Q: The target is a Knr4/Smi1-like domain-containing protein from Bacteroidota.

Target sequence: MPWAFIYLRSVAIKELVNAIGQKHRYPGIIIHPPATQKEIADFEERIGFELPAEFREFYFICNGFECTEDIFTIFSLATIQDYAKNYGSNWYNFADYMIASETWTLRQKADNRYEIFYEDGKQEVILSASLHEFLAHFLQGDVFDEGGLHHWYMQKLNAL

Starting minibinder sequence: PGSPEFKAALHKLYGAMLAYLENPDSMTKDELRKKLYEIIDSFDLPEEDKEFARKLVERFLARI

In silico complex, binder last:
């Protein structure tokens, strides 16, 4: 559905989160309350860099969410910190599928740029510099359906 | 991947993984691997899908 991709790129992150919540009402989704300004500031101090604007926007909408059907989680800020092996790194796992069986990682780059990558056990595959695009793919096809995160990874992998 | 049978297999794997994390002393990682592989084999899946599911199991075991 080409018009669906165009539409999803034009909507705000809040609308993407709401649509994800509606799509995953059954069997269930837990969308956590918004992070506070203090929680975001404390997180940024702990990791040593400011959250990219789209991530900050997302966490002010919700402090992560957990989908039952797709076994997919975007971590709360506290959980990101709990799972971090080394503070002061320029990268952090912010989402997973089936308990770290698949992980998605935010990496800070020079000049306030960032990237989202997926680790397939042998290499890192850069997916996007946009959390908005990440969420749109999850809304489109969850993890394994057409247009979802796995299909997106395969497209990126095959383009290498 | 993405078939209903594949998703059912992954949900059963998830349940077994959660049970182990709640009681890690219940079995060794090698015993868990065998149990998870048996779960995969219990589903009517193409071998390609079984191989992918086994990769997910190995990633889980390596990261815990």
């Amino acid at each position: 559905m080409p018009w669906a991709f165009i539409y999803l790129r034009s909507v705000a992150i809040k609308e993407l989160v709401n649509a994800i919540g509606q799509k995953h009402r059954y069997p269930g989704i837990i969308i956590h309350p918004p992070a506070t300004q203090k929680e975001i500031a404390d997180f940024e101090e702990r990791i040593g860099f400011e959250l990219p604007a789209e991530f900050r926007e997302f966490y002010f909408i919700c402090n992560g969410f957990e989908c039952t059907e797709d076994i997919f989680t975007i971590f709360s800020l506290a959980t990101i910190q709990d799972y971090a092996k080394n503070y002061g790194s320029n990268w952090y796992n912010f989402a997973d599928y089936m308990i770290a069986s698949e992980t998605w990682t935010l990496r800070q780059k020079a000049d306030n740029r960032y990237e989202i990558f997926y680790e397939d056990g042998k290499q890192e595959v850069i997916l996007s510099a946009s959390l908005h695009e990440f969420l749109a793919h999850f809304l489109q096809g969850d993890v394994f359906d057409e247009g979802g995160l796995h299909h997106w990874y395969m497209q990126k992998l095959n383009a290498l | 991947p993405g078939s209903p049978e594949f998703k059912a297999a992954l949900h059963k794997l998830y349940g077994a993984m959660l049970a182990y994390l709640e009681n890690p002393d219940s079995m060794t990682k090698d015993e868990l691997r065998k149990k998870l592989y048996e779960i995969i084999d219990s589903f009517d899946l193409p071998e390609e899908d079984k191989e992918f599911a086994r990769k997910l199991v190995e990633r889980f075991l390596a990261r815990i």

A: Every structure described here, and every gain or loss in binding, is a computed estimate rather than a measurement.

Q: The first variant is L56Q. In the binder's third helix, L56 rests against target M98, S101 and E102, and its backbone hydrogen-bonds to S101. What does glutamine do?

A: Predicted binding is much weaker, and no reliable bound arrangement emerges. A polar amide is probably a poor substitute for leucine's hydrocarbon next to the target's methionine. The starting sequence remains the working design.

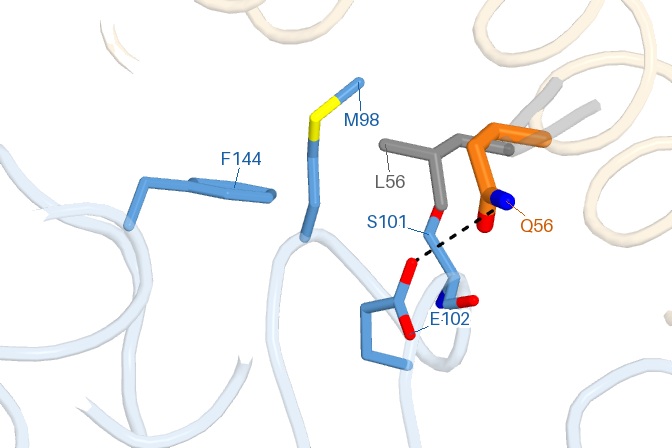
L56Q beside target M98, S101, E102 and F144, with the old side chain in gray, the new one in orange and target residues in blue. These views use one predicted model apiece and draw its polar contacts as dashes; only those that persist from model to model count as bonds in the text.

Q: In the same helix, binder F60 lies against target I99. How does F60I fare?

A: It underperforms in silico and is dropped. I60 touches target M98, I99 and S101, and binder P1 gains contact with target H150. However, binder L18 loses target I99, and the L56 backbone loses its hydrogen bond to S101. The smaller, branched side chain may shift how the helices sit.

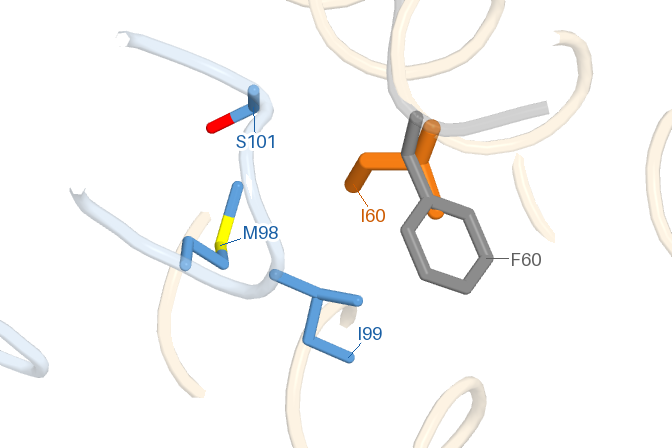
F60I with target M98, I99 and S101.

Q: Binder R59, also in the third helix, contacts target S101 and D120 and hydrogen-bonds to Y118 and the D120 backbone. What about R59L?

A: The change is predicted to be very harmful, leaving the binder's placement uncertain. Leucine is shorter and its side chain cannot form hydrogen bonds, so it likely leaves this polar patch without a partner.

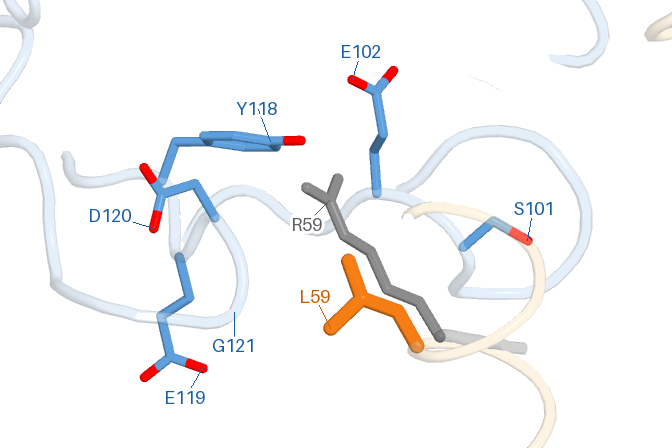
R59L with target S101, E102, Y118, E119, D120 and G121.

Q: P1, in the loop at the binder's start, only grazes target F144 and H150. What happens with P1R?

A: The predicted effect is negative, and there is no trustworthy model of the complex. A flexible, charged residue may suit that aromatic patch poorly, though so light an original contact explains little.

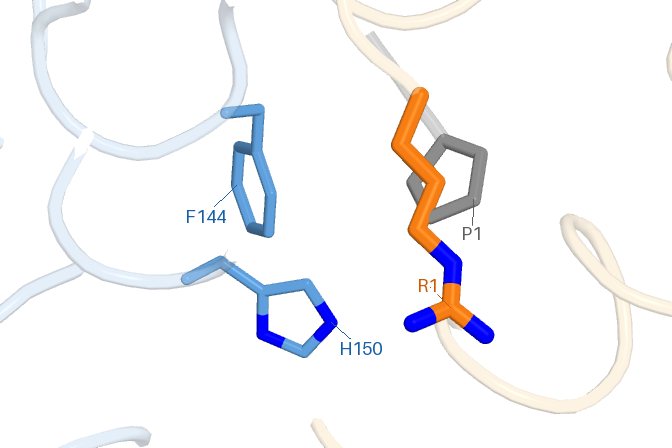
P1R near target F144 and H150.

Q: L56K+F60I changes both the binder leucine against target M98, S101 and E102 and the phenylalanine against I99. What is the result?

A: This variant is predicted to bind far more weakly, with no dependable docking. F60I is already unfavorable alone, and a charge beside target M98 plausibly adds to the damage, but lysine is not tested separately.

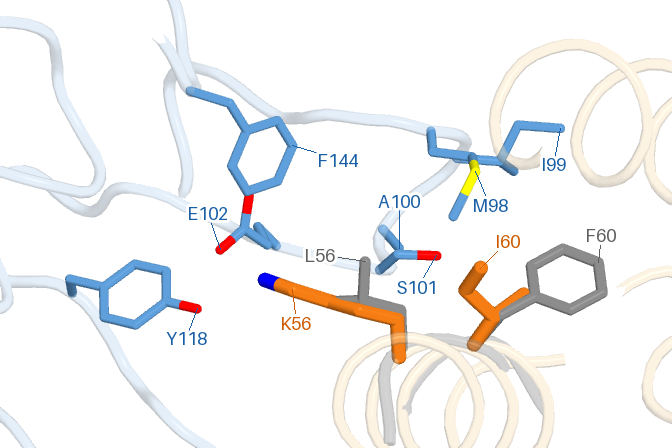
L56K+F60I overlaid on the working design's pose, with target M98, I99, A100, S101, E102, Y118 and F144.

Q: Binder L56 has an acidic neighbor, target E102, as well as M98 and S101. How does L56R do?

A: It underperforms badly in silico, and the binder finds no clear seat. Any attraction to E102 seems unable to pay for putting a long, charged side chain where leucine fits.

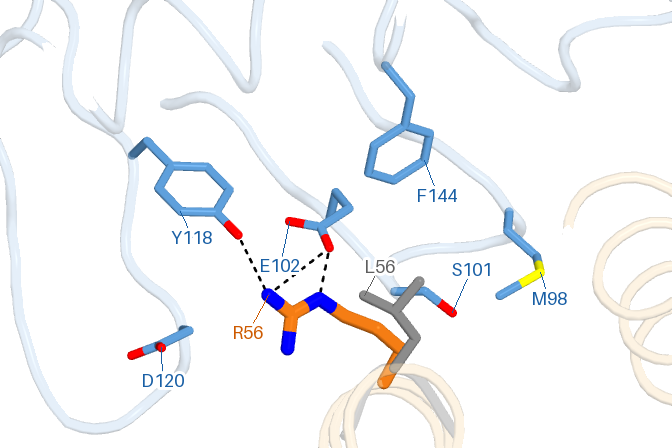
L56R with target M98, S101, E102, Y118, D120 and F144.

Q: In the binder's first helix, Y14 covers target I71, M98 and I99. What does Y14K do?

A: Predicted binding is much weaker, and the geometry of the complex is unresolved. Those target residues are all hydrophobic. Tyrosine's broad ring can shield them, whereas lysine likely offers too little surface and brings an unwelcome charge.

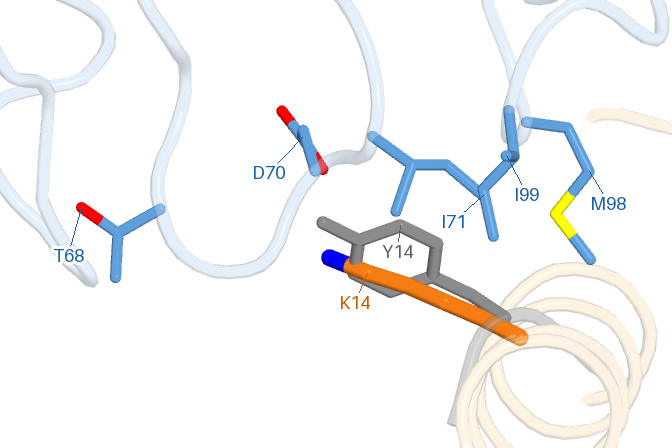
Y14K with target T68, D70, I71, M98 and I99.

Q: L56I puts an isomer of leucine in the binder position facing target M98, S101 and E102. How does it compare?

A: It is predicted to be harmful, though less so than glutamine or arginine, and again gives no convincing placement. Hydrophobicity alone is apparently insufficient. Isoleucine branches nearer the backbone, which alters its shape and suits a helix less well.

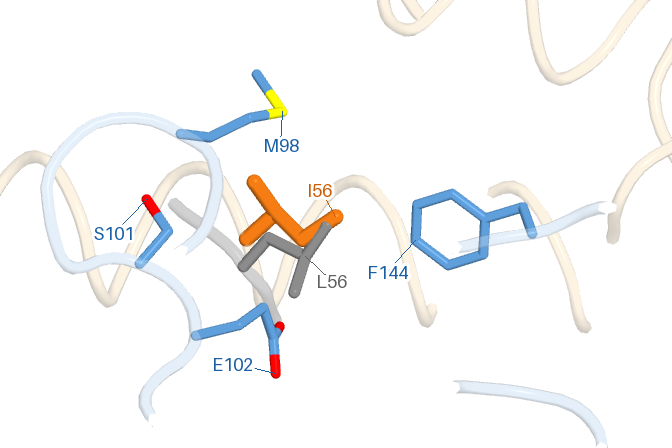
L56I with target M98, S101, E102 and F144.

Q: Binder E58, in the third helix, has no consistent contact with the target. What about E58D?

A: This variant outperforms the starting sequence in silico and becomes the working design. D58 keeps the negative charge on a shorter side chain and makes no lasting target contact either, so the contacts do not explain the gain.

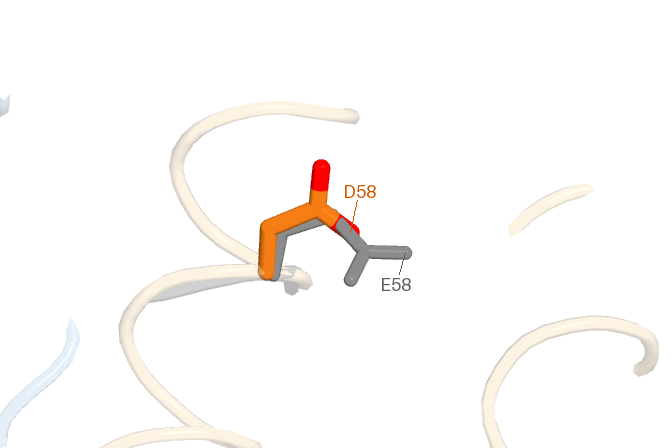
E58D, with no target residue near enough to be drawn.

Q: With D58 in place, L56F puts a ring where the binder's leucine meets target M98, S101 and E102. What follows?

A: The variant is predicted to bind more weakly. F56 keeps those neighbors and also reaches target Y97 and F144. Meanwhile, binder R59 gains a hydrogen bond to the S101 backbone but stops resting on D120, and binder K55 comes close to the like-charged target K122. The extra bulk may nudge the helix out of its preferred position.

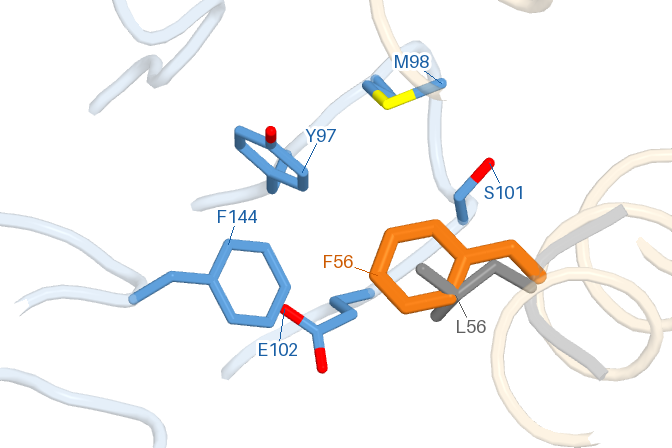
L56F with target Y97, M98, S101, E102 and F144.

Q: Binder K7, in the first helix, forms a salt bridge with target D145. How does K7R fare?

A: The predicted effect is strongly negative. Yet R7 forms salt bridges with target E69, D70 and D145, and binder R59 gains a hydrogen bond to the S101 backbone. These contacts do not account for the loss, and they show that added charge pairs need not improve a design.

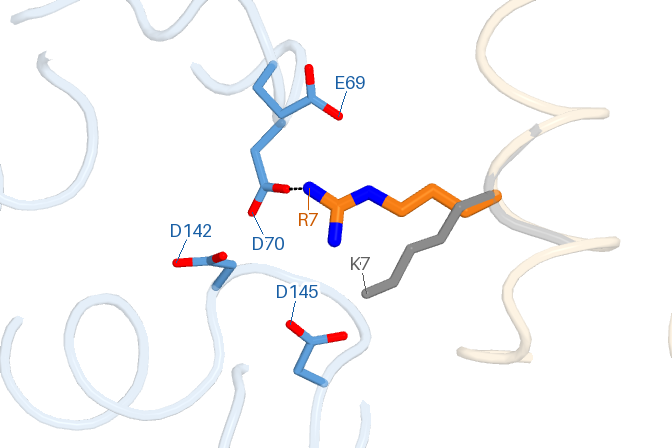
K7R with target E69, D70, D142 and D145.

Q: L10F+L13E alters the binder's first helix, where L10 sits against target Y97, M98 and F144, and L13 lightly brushes M98. What is the outcome?

A: Predicted binding is weaker. F10 and E13 keep the same neighbors, but binder L56 loses target M98 and its backbone hydrogen bond to S101, and binder R59 no longer rests on S101. Added bulk or charge near M98 may displace the third helix, though neither change can be blamed individually.

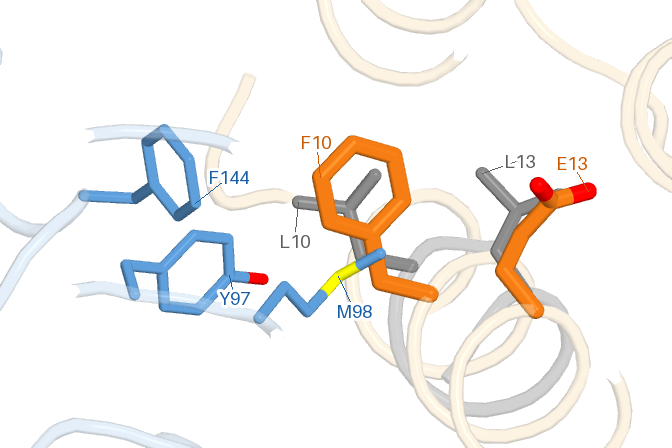
L10F+L13E with target Y97, M98 and F144.

Q: What does R59K do, given that the binder's arginine touches target S101 and hydrogen-bonds to Y118 and the D120 backbone?

A: It underperforms in silico, although less severely than leucine there. K59 retains S101 and the Y118 hydrogen bond, forms a salt bridge with target E102, and bonds to the backbone of E119 instead of D120. Positive charge seems to preserve part of the role, while arginine's longer reach and flat tip probably fit best.

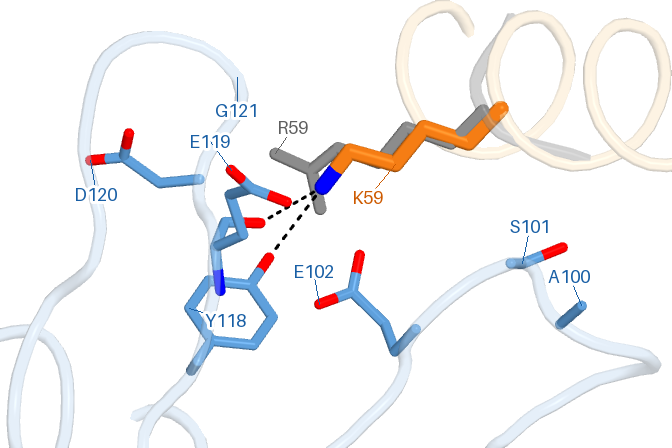
R59K with target A100, S101, E102, Y118, E119, D120 and G121.

Q: K7F replaces the binder lysine that pairs with target D145. How does that go?

A: It is predicted to be very harmful. F7 finds no stable partner, although binder R59 gains a hydrogen bond to the target's S101 backbone. Losing the salt bridge plausibly contributes, but arginine keeps it and also fares badly, so the preference appears specific to lysine.

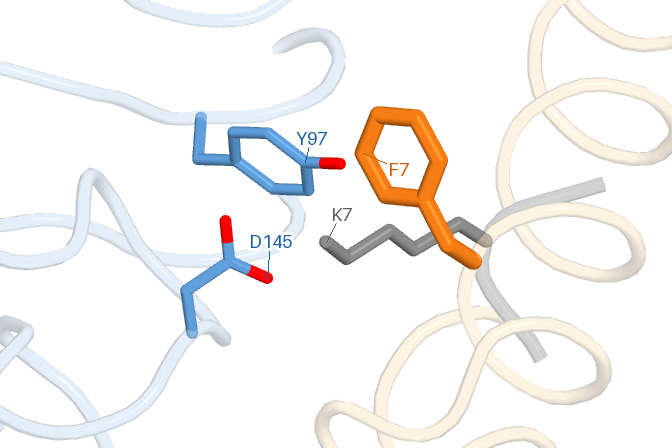
K7F with target Y97 and D145.

Q: In the working design, binder P1 lies against target F144 and H150, and F6, in the first helix, against F144. What about P1M+F6W?

A: The pair is predicted to bind more tightly, and both changes join D58 in the working design. M1 touches F144 and H150, and W6 touches F144, so the partners stay the same. Flexible methionine and a larger ring may cover this aromatic patch more fully, but their contributions cannot be separated.

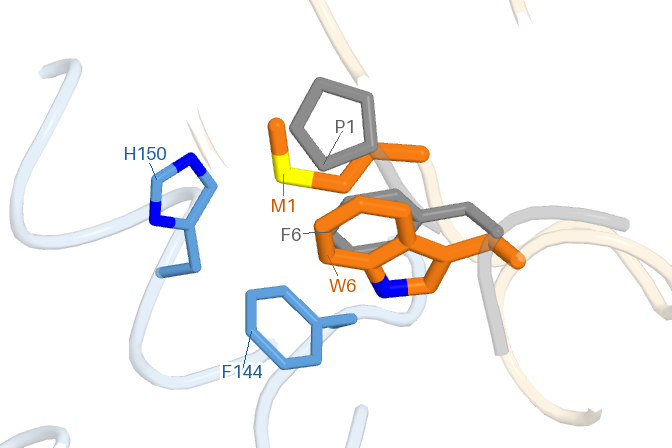
P1M+F6W with target F144 and H150.

Q: How does L56I behave in this background, where the binder's leucine still meets target M98, S101 and E102?

A: Predicted binding is much weaker. I56 only skims those residues, and binder L13 loses target M98. Binder R59 stops resting on D120, gaining a salt bridge with E102 and a hydrogen bond to the S101 backbone. This supports the inference that leucine's particular shape matters.

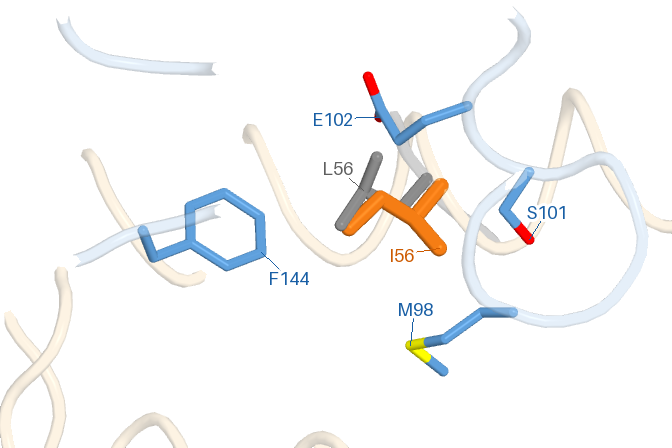
L56I in the binder carrying M1, W6 and D58, with target M98, S101, E102 and F144.

Q: Binder L13 contacts target M98 from the first helix. What does L13F alone do?

A: The predicted effect is large and negative, with no credible bound structure. Binder L10, Y14, M17 and L56 also surround M98, so there may be no room for a rigid ring.

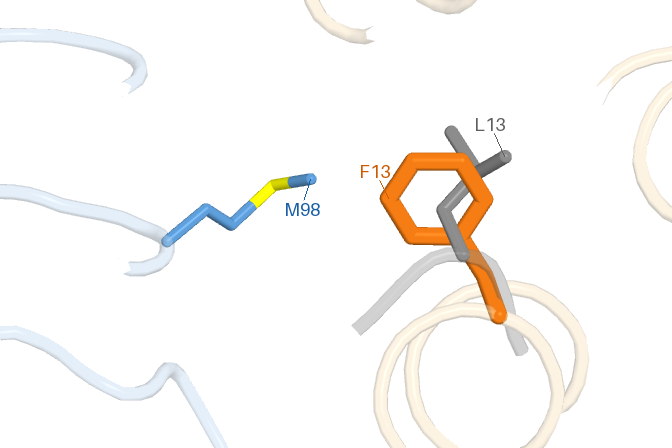
L13F beside target M98.

Q: R59F puts an aromatic side chain where the binder's arginine meets target S101, Y118 and D120. What happens?

A: It falls far short of the working design in silico, and its position on the target is unsettled. Like leucine, phenylalanine lacks both charge and side-chain hydrogen bond donors, which this site appears to need.

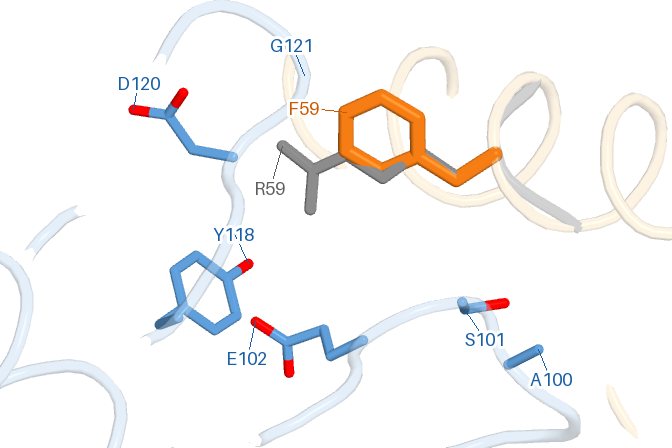
R59F overlaid on the working design's pose, with target A100, S101, E102, Y118, D120 and G121.

Q: Binder L10 nestles against target Y97, M98 and F144. How does L10N fare?

A: The change is predicted to be helpful and enters the working design. N10 hydrogen-bonds to Y97 and stays against M98, while giving up F144. A compact polar residue probably works here because tyrosine offers it a hydrogen-bonding partner.

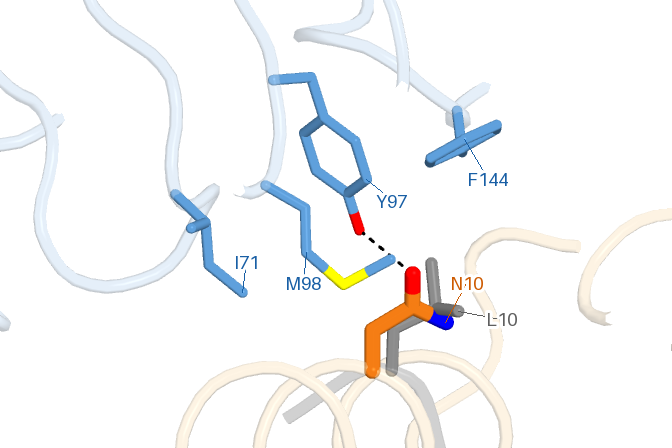
L10N with target I71, Y97, M98 and F144.

Q: Which design is best overall?

A: The one carrying P1M+F6W+L10N+E58D. Its predicted binding is much stronger than the starting sequence's, and its interface is modelled with confidence.

Final sequence: MGSPEWKAANHKLYGAMLAYLENPDSMTKDELRKKLYEIIDSFDLPEEDKEFARKLVDRFLARI

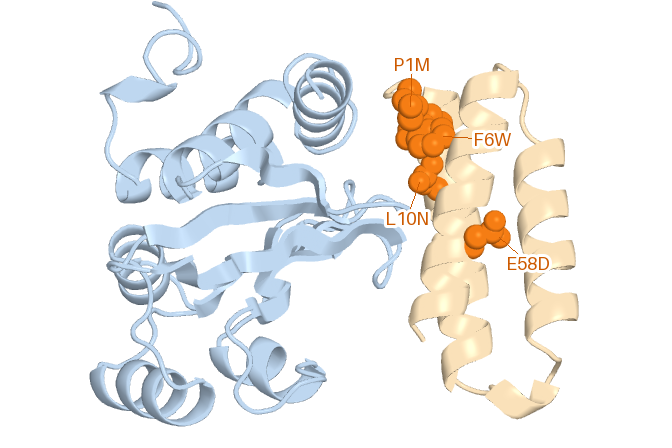
The whole final complex, with the target in pale blue, the binder in pale orange and the side chains that differ from the start as orange spheres.

Q: What does this target want from a binder?

A: The predictions favor a closely fitted hydrophobic surface around target M98 and I99. Binder L13, Y14, M17 and L56 surround M98, while Y14, L18, L21 and F60 cover I99. Leucine is preferred at 13 and 56, and aromatic rings at 14 and 60. Target F144 and H150 take large nonpolar partners, with binder M1 and F52 touching both and W6 touching F144.

Around this core, the predictions favor specific polar side chains on the binder: lysine at 7 for target D145, asparagine at 10 for Y97, and arginine at 59 for Y118 and the D120 backbone. Binder H11 hydrogen-bonds to the target's E69 backbone, and R63 to the A100 backbone while pairing with E119, though neither is varied. Aspartate is favored at binder position 58 for no evident reason.

The changes to avoid, on these predictions, are charge at binder positions 1, 14 or 56, extra bulk at 13 or 56, and nonpolar residues at 7 or 59. Even conservative swaps such as K7R, L56I and R59K are disfavored, so matching the side chain's shape appears to matter as much as matching its chemical class.